Engineer: The target is a co-chaperone protein HscB homolog from unclassified Acidobacteriota, possibly just one domain of it: MSNNSGYFELFGLPRKLWIEMGALEQKFLQLSWKFHPDNFVNASEHERELSLQRSSELNDAYRVLRDPVARVEYLLGIEGARKEGEHKQQAPPELLEEVFELNESLDELREAKASGGDLAALKARLESAEKNFQQKLDEVDEQLQAAARKWDTALQGNAAMRKKIMAKLNDLLNRRSYIRNLVTNVQKELV

The starting design is a 93-residue minibinder: PGSRADDDREERWREAMREALDQFADLYQRYINRLKEIIKKRKKKKKHSGGDSDDDDDDEDDEREEEELRELWRELSRLSGLMFRLLRRLERA

In silico complex, binder last:
């Protein structure tokens, strides 16, 4: 008998992107009772291996579903719609000019560090750019939440609407990942 | 409806519950990983020794491994007890 339950099915949840977090936390604790560590101590070797497998699945499922972004990534994956591929590293087209300017400023900072030059103005410019990209990241997160609400409403809608929303979610995840990496790189250079 | 002090207390309990759940899930993963290592190690020893080999070093290793698991059990049990107490308080609120 195959145990091929998805993470939503493991928690008895519909494939919705909004989850009431108190309910998820209570369900996780309730289900973890079945796999309480005492069961490992008192079990046969075979029962231990099976319990290990299932408890690992529960823990993985909780860690994914408690995170709104990981939840979207997971949902797109099980719907066969996650498009991550080699294009993950490409700048979103609407950001190309700002990304180019940021990279020029980062190169200038690196050169000034190497030559012992004055860093103050370069760091101030990069701090301003960091704030700008952080604001864009917050806006992407708002759009992701809005698209997730539309997904939940469209669960009983037609397939064309669901496909359109999944394409939007995919685009937002890729944009989010790119911007987050830029912010992290800037923060690293400013330390 | 509760007072503002009751609302603040409930929020502190919810935050404590979230933190305890995070620690439990992390410690549970560490226990799972360690148990997996022990199971693999004992399976490997069984193949090399041909079964019921009487090796004193192997017995001492098994006892040390089981004591490690008991220490992890004590911490998981402590977290589980804390979470039960927090859950009961949140359900009453």

Where do they meet?

Analyst: On a mostly helical surface between the target's G22 and R66, which the binder addresses with two helices. All structures and outcomes here are computed, with no experimental check.

Engineer: Each mutant is built on the best design so far, the incumbent, and compared with it. Suppose I claim that A to S at position 25 leaves binding about equal. True or false?

Analyst: False; the mutant is predicted to bind better. In the binder's first helix, A25 has backbone hydrogen bonds with the target's N59 and R63. S25 keeps the one to N59, adds side-chain hydrogen bonds to both, and rests against the target's Y62. A small hydroxyl seems to suit this polar patch. The edit is carried forward.

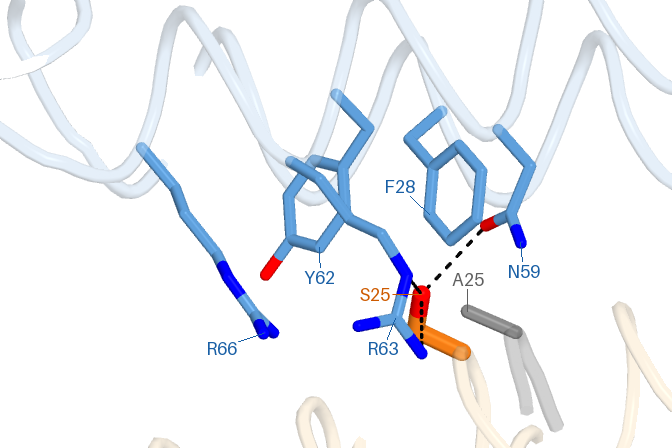
A to S at position 25 near the target's N59, Y62 and R63, with the old side chain gray, the new one orange and target residues blue. Throughout, dashed lines are the polar contacts of just the one model drawn; the description keeps to bonds found in a majority of the models.

Engineer: Y to F at position 31 would impair recognition of the target. True?

Analyst: True, predicted recognition suffers. Y31, in the first helix, hydrogen bonds to the backbone of the target's F35 and lies against P37. Phenylalanine lacks the hydroxyl for that bond, but the mutant's placement is too uncertain to establish a cause. Y31 stays.

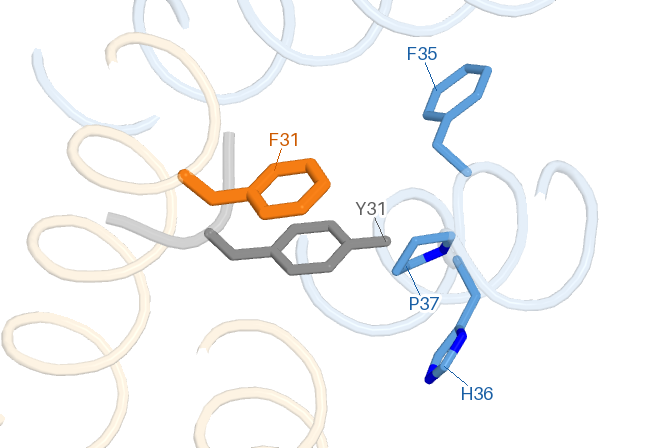
Y to F at position 31, with the target's F35, H36 and P37.

Engineer: How would a binder carrying Y to W at position 28 fare?

Analyst: Likely worse than the incumbent. The first helix's Y28 touches the target's S32, S55 and N59. W28 trades S32 for F35, and the binder's S25 loses contact with the target's Y62. The larger ring may fit poorly enough to disturb its neighbours.

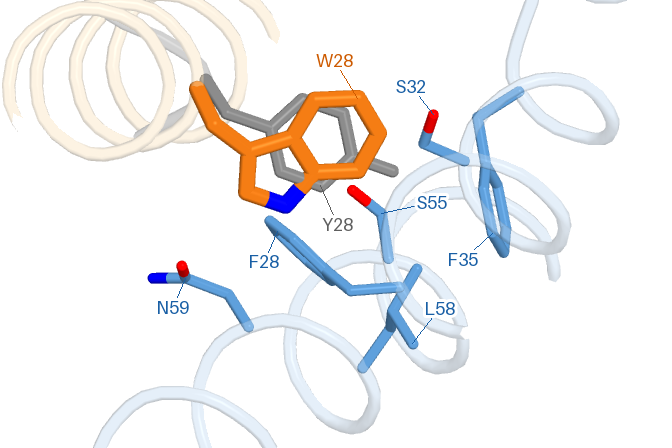
Y to W at position 28, with the target's S32, F35, S55 and N59.

Engineer: Would D to N at position 22 change binding?

Analyst: Yes, it is expected to weaken it. D22, in the first helix, forms a salt bridge with the target's R66, where N22 makes only a hydrogen bond. The two are similar in size, so the lost negative charge is the likely cause.

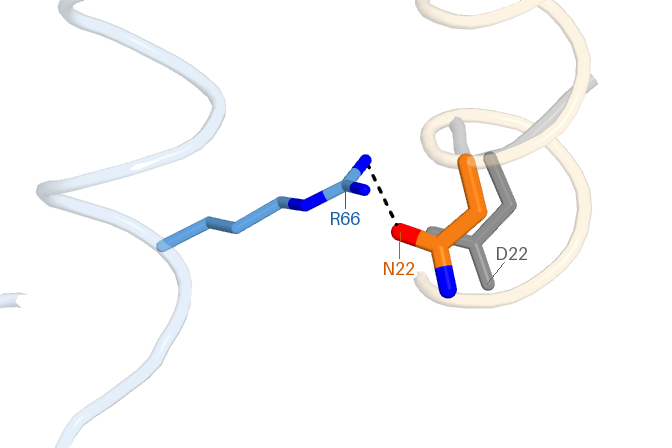
D to N at position 22, with the target's R66.

Engineer: Does W to F at position 73 make the binder stick better?

Analyst: No, modelled binding stays roughly level. W73, in the second helix, lies against the target's W33, H36 and P37; F73 keeps the first two and exchanges P37 for D38. Nearby contacts shift too: the binder's Y31 gains a hydrogen bond to the target's D38, while its L69 leaves the target's F40. The changes may cancel out. The incumbent keeps W73.

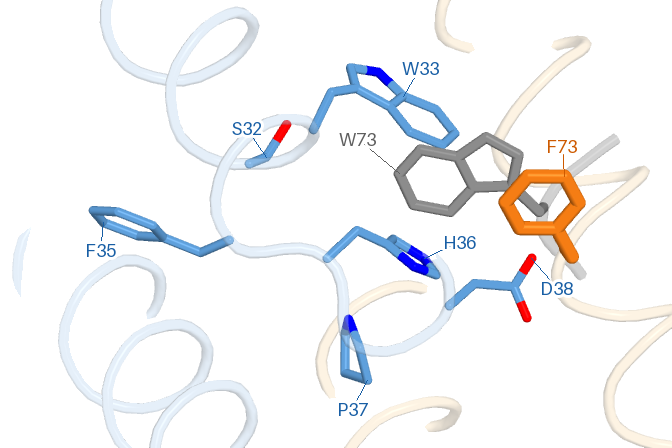
W to F at position 73, with the target's W33, H36, P37 and D38.

Engineer: My claim is that K to Q at position 36 binds about as well as the incumbent. True or false?

Analyst: True, they are predicted to be about equal. Either side chain reaches from the first helix to the target's L52. That contact presumably uses the aliphatic stem they share, leaving the charge unimportant. K36 stays.

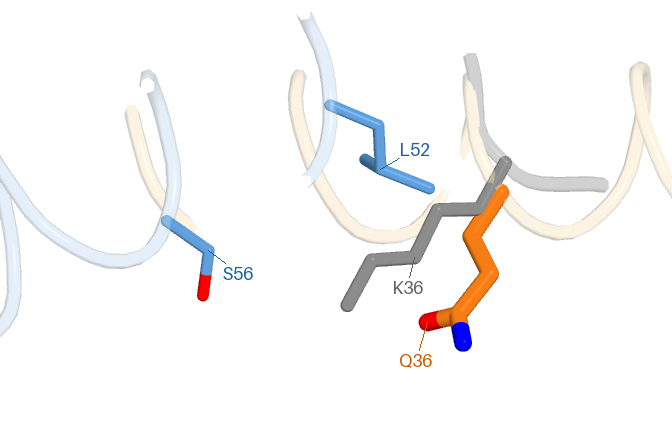
K to Q at position 36, with the target's L52 and S56.

Engineer: Is it true that L to M at position 21 would impair recognition?

Analyst: Not true; predicted recognition improves. L21, in the first helix, touches the target's E25 and Y62. M21 keeps both and also reaches the target's F28, probably because its unbranched, flexible chain extends farther toward that ring. Elsewhere, the binder's R70 meets the target's P37 and its L35 leaves the target's L52. The incumbent now carries S25 and M21.

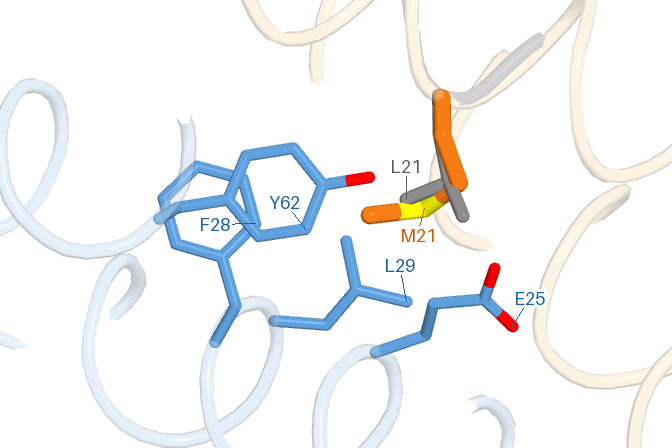
L to M at position 21, with the target's E25, F28, L29 and Y62.

Engineer: Were the binder to carry F to W at position 24, how would it compare?

Analyst: It would likely fare worse. Both rings project from the first helix onto the target's F28, L29 and S32, and the binder's I32 even gains a contact with the target's N59. The contacts don't explain the decline, though the extra bulk may strain the fit.

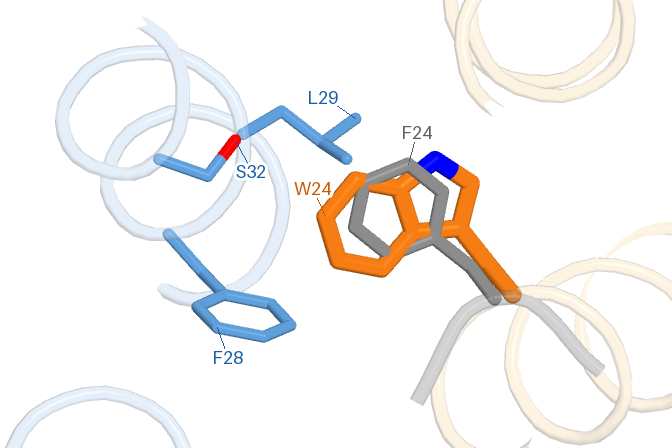
F to W at position 24, with the target's F28, L29 and S32.

Engineer: Would Y to F at position 28 leave it binding any differently?

Analyst: Yes, far more strongly in the prediction. The binder's Y28 touches the target's S32, S55 and N59. Its replacement keeps S32 and N59, leaves S55, and meets the target's own F28 and L58. Without the hydroxyl, the ring can apparently settle among these hydrophobic side chains with no polar group to bury. The edit joins S25 and M21 in the incumbent.

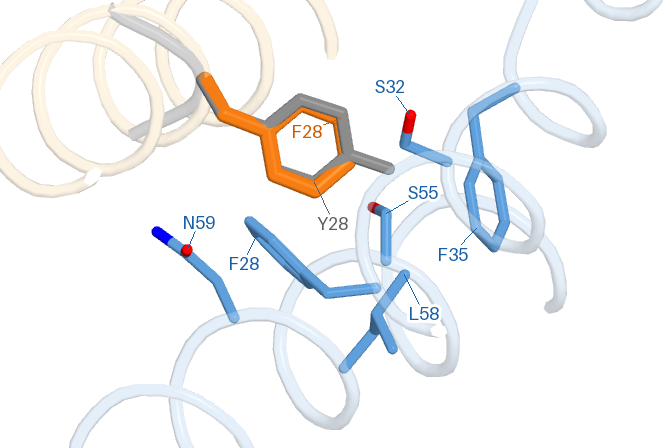
Y to F at position 28, with the target's F28, S32, S55, L58 and N59.

Engineer: Does Q to E at position 29 tighten binding?

Analyst: No, computed binding remains about the same. Q29, in the first helix, hydrogen bonds to the target's N59, whereas E29 forms a salt bridge with R63. The binder's F28 also loses contact with the target's L58. The new ion pair may merely offset what is lost, and Q29 stays.

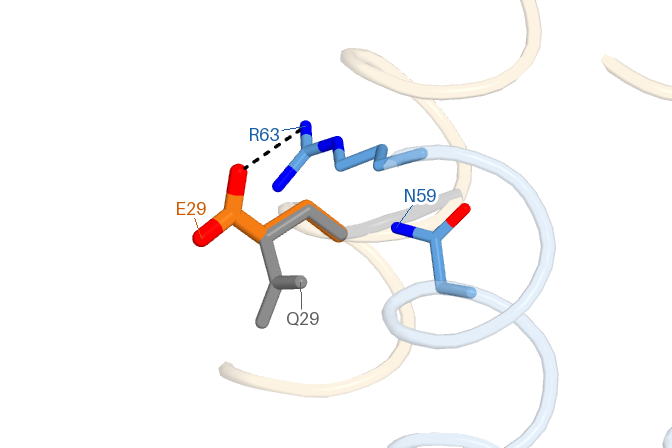
Q to E at position 29, with the target's N59 and R63.

Engineer: True or false: with F to A at position 28, mutant and incumbent bind about equally?

Analyst: False; the mutant is predicted to bind far worse. The binder's F28 engages the target's F28, S32, L58 and N59. A28 touches only L52, and the binder sits differently on the target. A methyl group cannot fill the ring's space, which suggests that the ring anchors the whole arrangement.

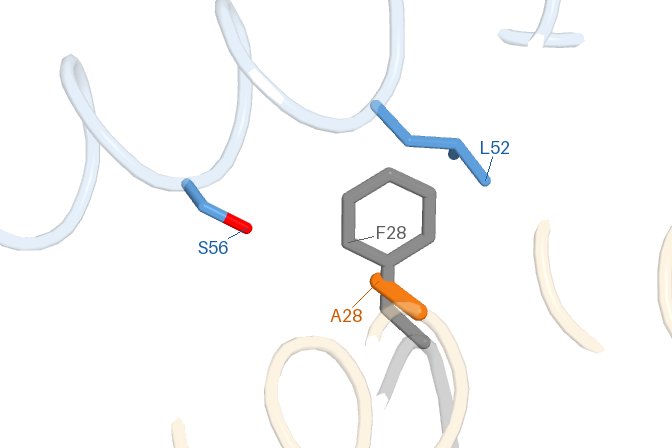
F to A at position 28, with the old binder laid onto the new pose and the target's L52 and S56 drawn.

Engineer: M to L at position 83 would hurt recognition. Is that so?

Analyst: No, modelled recognition holds steady. Both residues rest on the target's L29 from the second helix, with small contact changes elsewhere. Either medium-sized hydrophobic side chain seems adequate. M83 is retained.

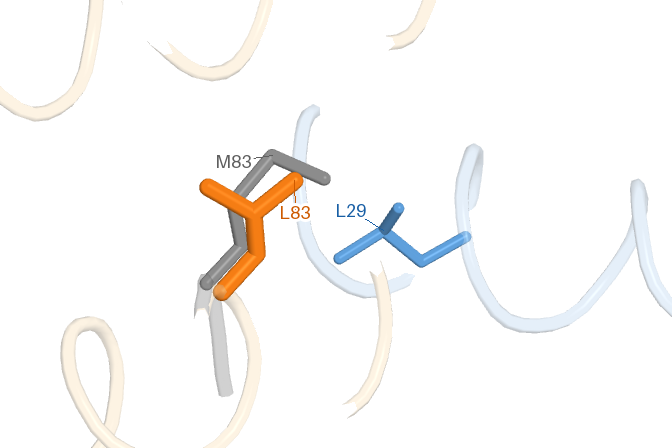
M to L at position 83, with the target's L29.

Engineer: How would L to T at position 87 fare against the incumbent?

Analyst: Likely on par. L87, late in the second helix, touches the target's G22 and Q26, while the shorter T87 has no lasting contact. The binder's F84 also leaves the target's L29, and its M17 leaves E25. These peripheral contacts appear to contribute little. L87 stays.

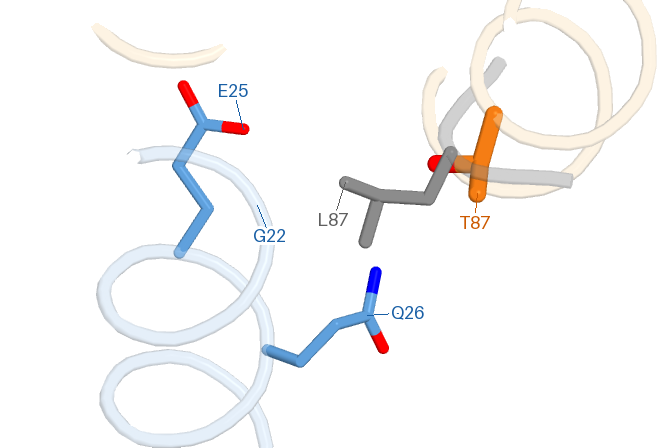
L to T at position 87, with the target's G22, E25 and Q26.

Engineer: Would H to A at position 48 make any difference to binding?

Analyst: Essentially none is predicted. This position, at the end of the first helix, makes no persistent contact with the target as either residue. The binder's K43 stops resting against the target's E45, at no evident cost. H48 remains.

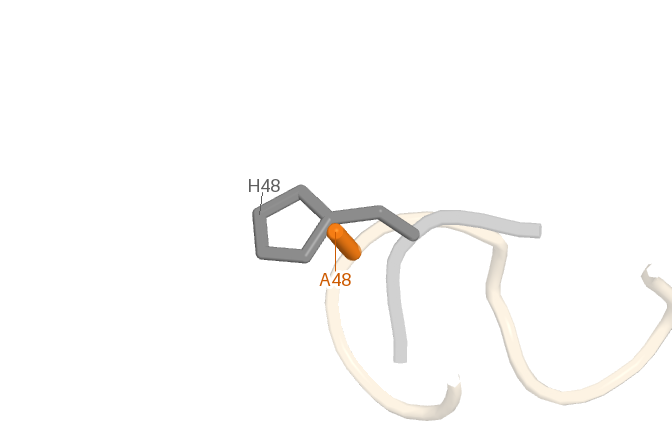
H to A at position 48, with no target residue near enough to draw.

Engineer: With M21, S25 and F28 in place, does Y to F at position 31 improve the binder's hold?

Analyst: No, predicted binding stays roughly where it was. F31 loses the hydrogen bond to the backbone of the target's F35 but keeps the contact with P37. The same edit was harmful before M21 and F28 arrived, so better packing elsewhere may make that bond dispensable, although the earlier structure was uncertain. Y31 is kept.

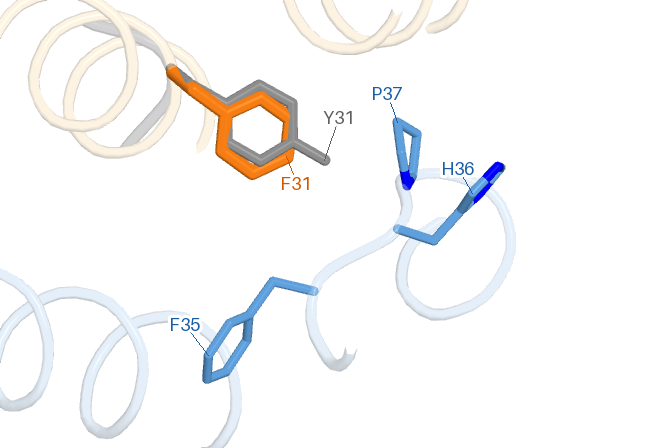
Y to F at position 31, with the target's F35, H36 and P37.

Engineer: I claim that S to K at position 77 binds about as well as the incumbent. True or false?

Analyst: True, according to the prediction. Neither residue at this second-helix position keeps in touch with the target, so the added charge presumably has no partner. S77 stays.

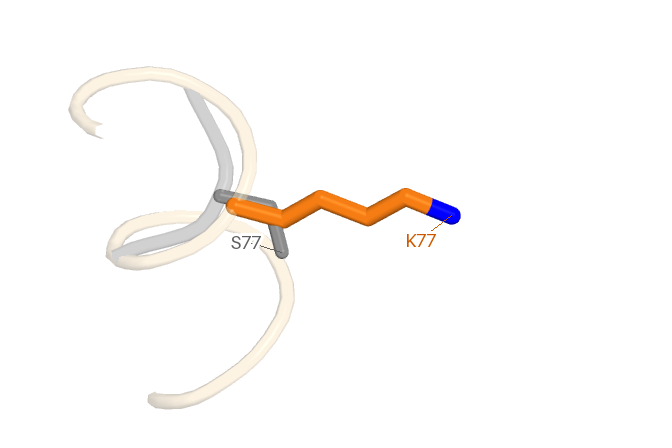
S to K at position 77, with no target residue near enough to draw.

Engineer: Which design is best overall?

Analyst: The one combining A to S at position 25, L to M at position 21 and Y to F at position 28. It is predicted to bind far better than the start, with a confidently modelled interface.

Its sequence is: PGSRADDDREERWREAMREAMDQFSDLFQRYINRLKEIIKKRKKKKKHSGGDSDDDDDDEDDEREEEELRELWRELSRLSGLMFRLLRRLERA

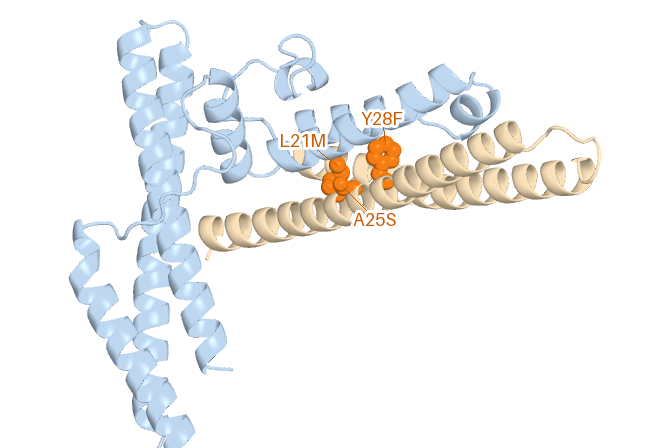
The whole final complex, with the target pale blue, the binder pale orange and side chains that differ from the start as orange spheres.

Engineer: So what does this target want from a binder?

Analyst: The predictions favor a first helix with hydrophobic side chains gathered around the target's F28: phenylalanine at binder position 28 above all, phenylalanine at 24, and flexible methionine at 21. Beside them, they favor serine at 25 for hydrogen bonds to the target's N59 and R63, and a negative charge at 22 facing its R66. Tyrosine is the safer choice at 31, though phenylalanine is tolerated in the improved design.

Binder positions 29, 36, 48, 73, 77, 83 and 87 each accept the one alternative tried, without gain. The predictions argue against tryptophan at 24 or 28, neutralizing 22, restoring the hydroxyl at 28 and, most of all, shrinking that ring to alanine.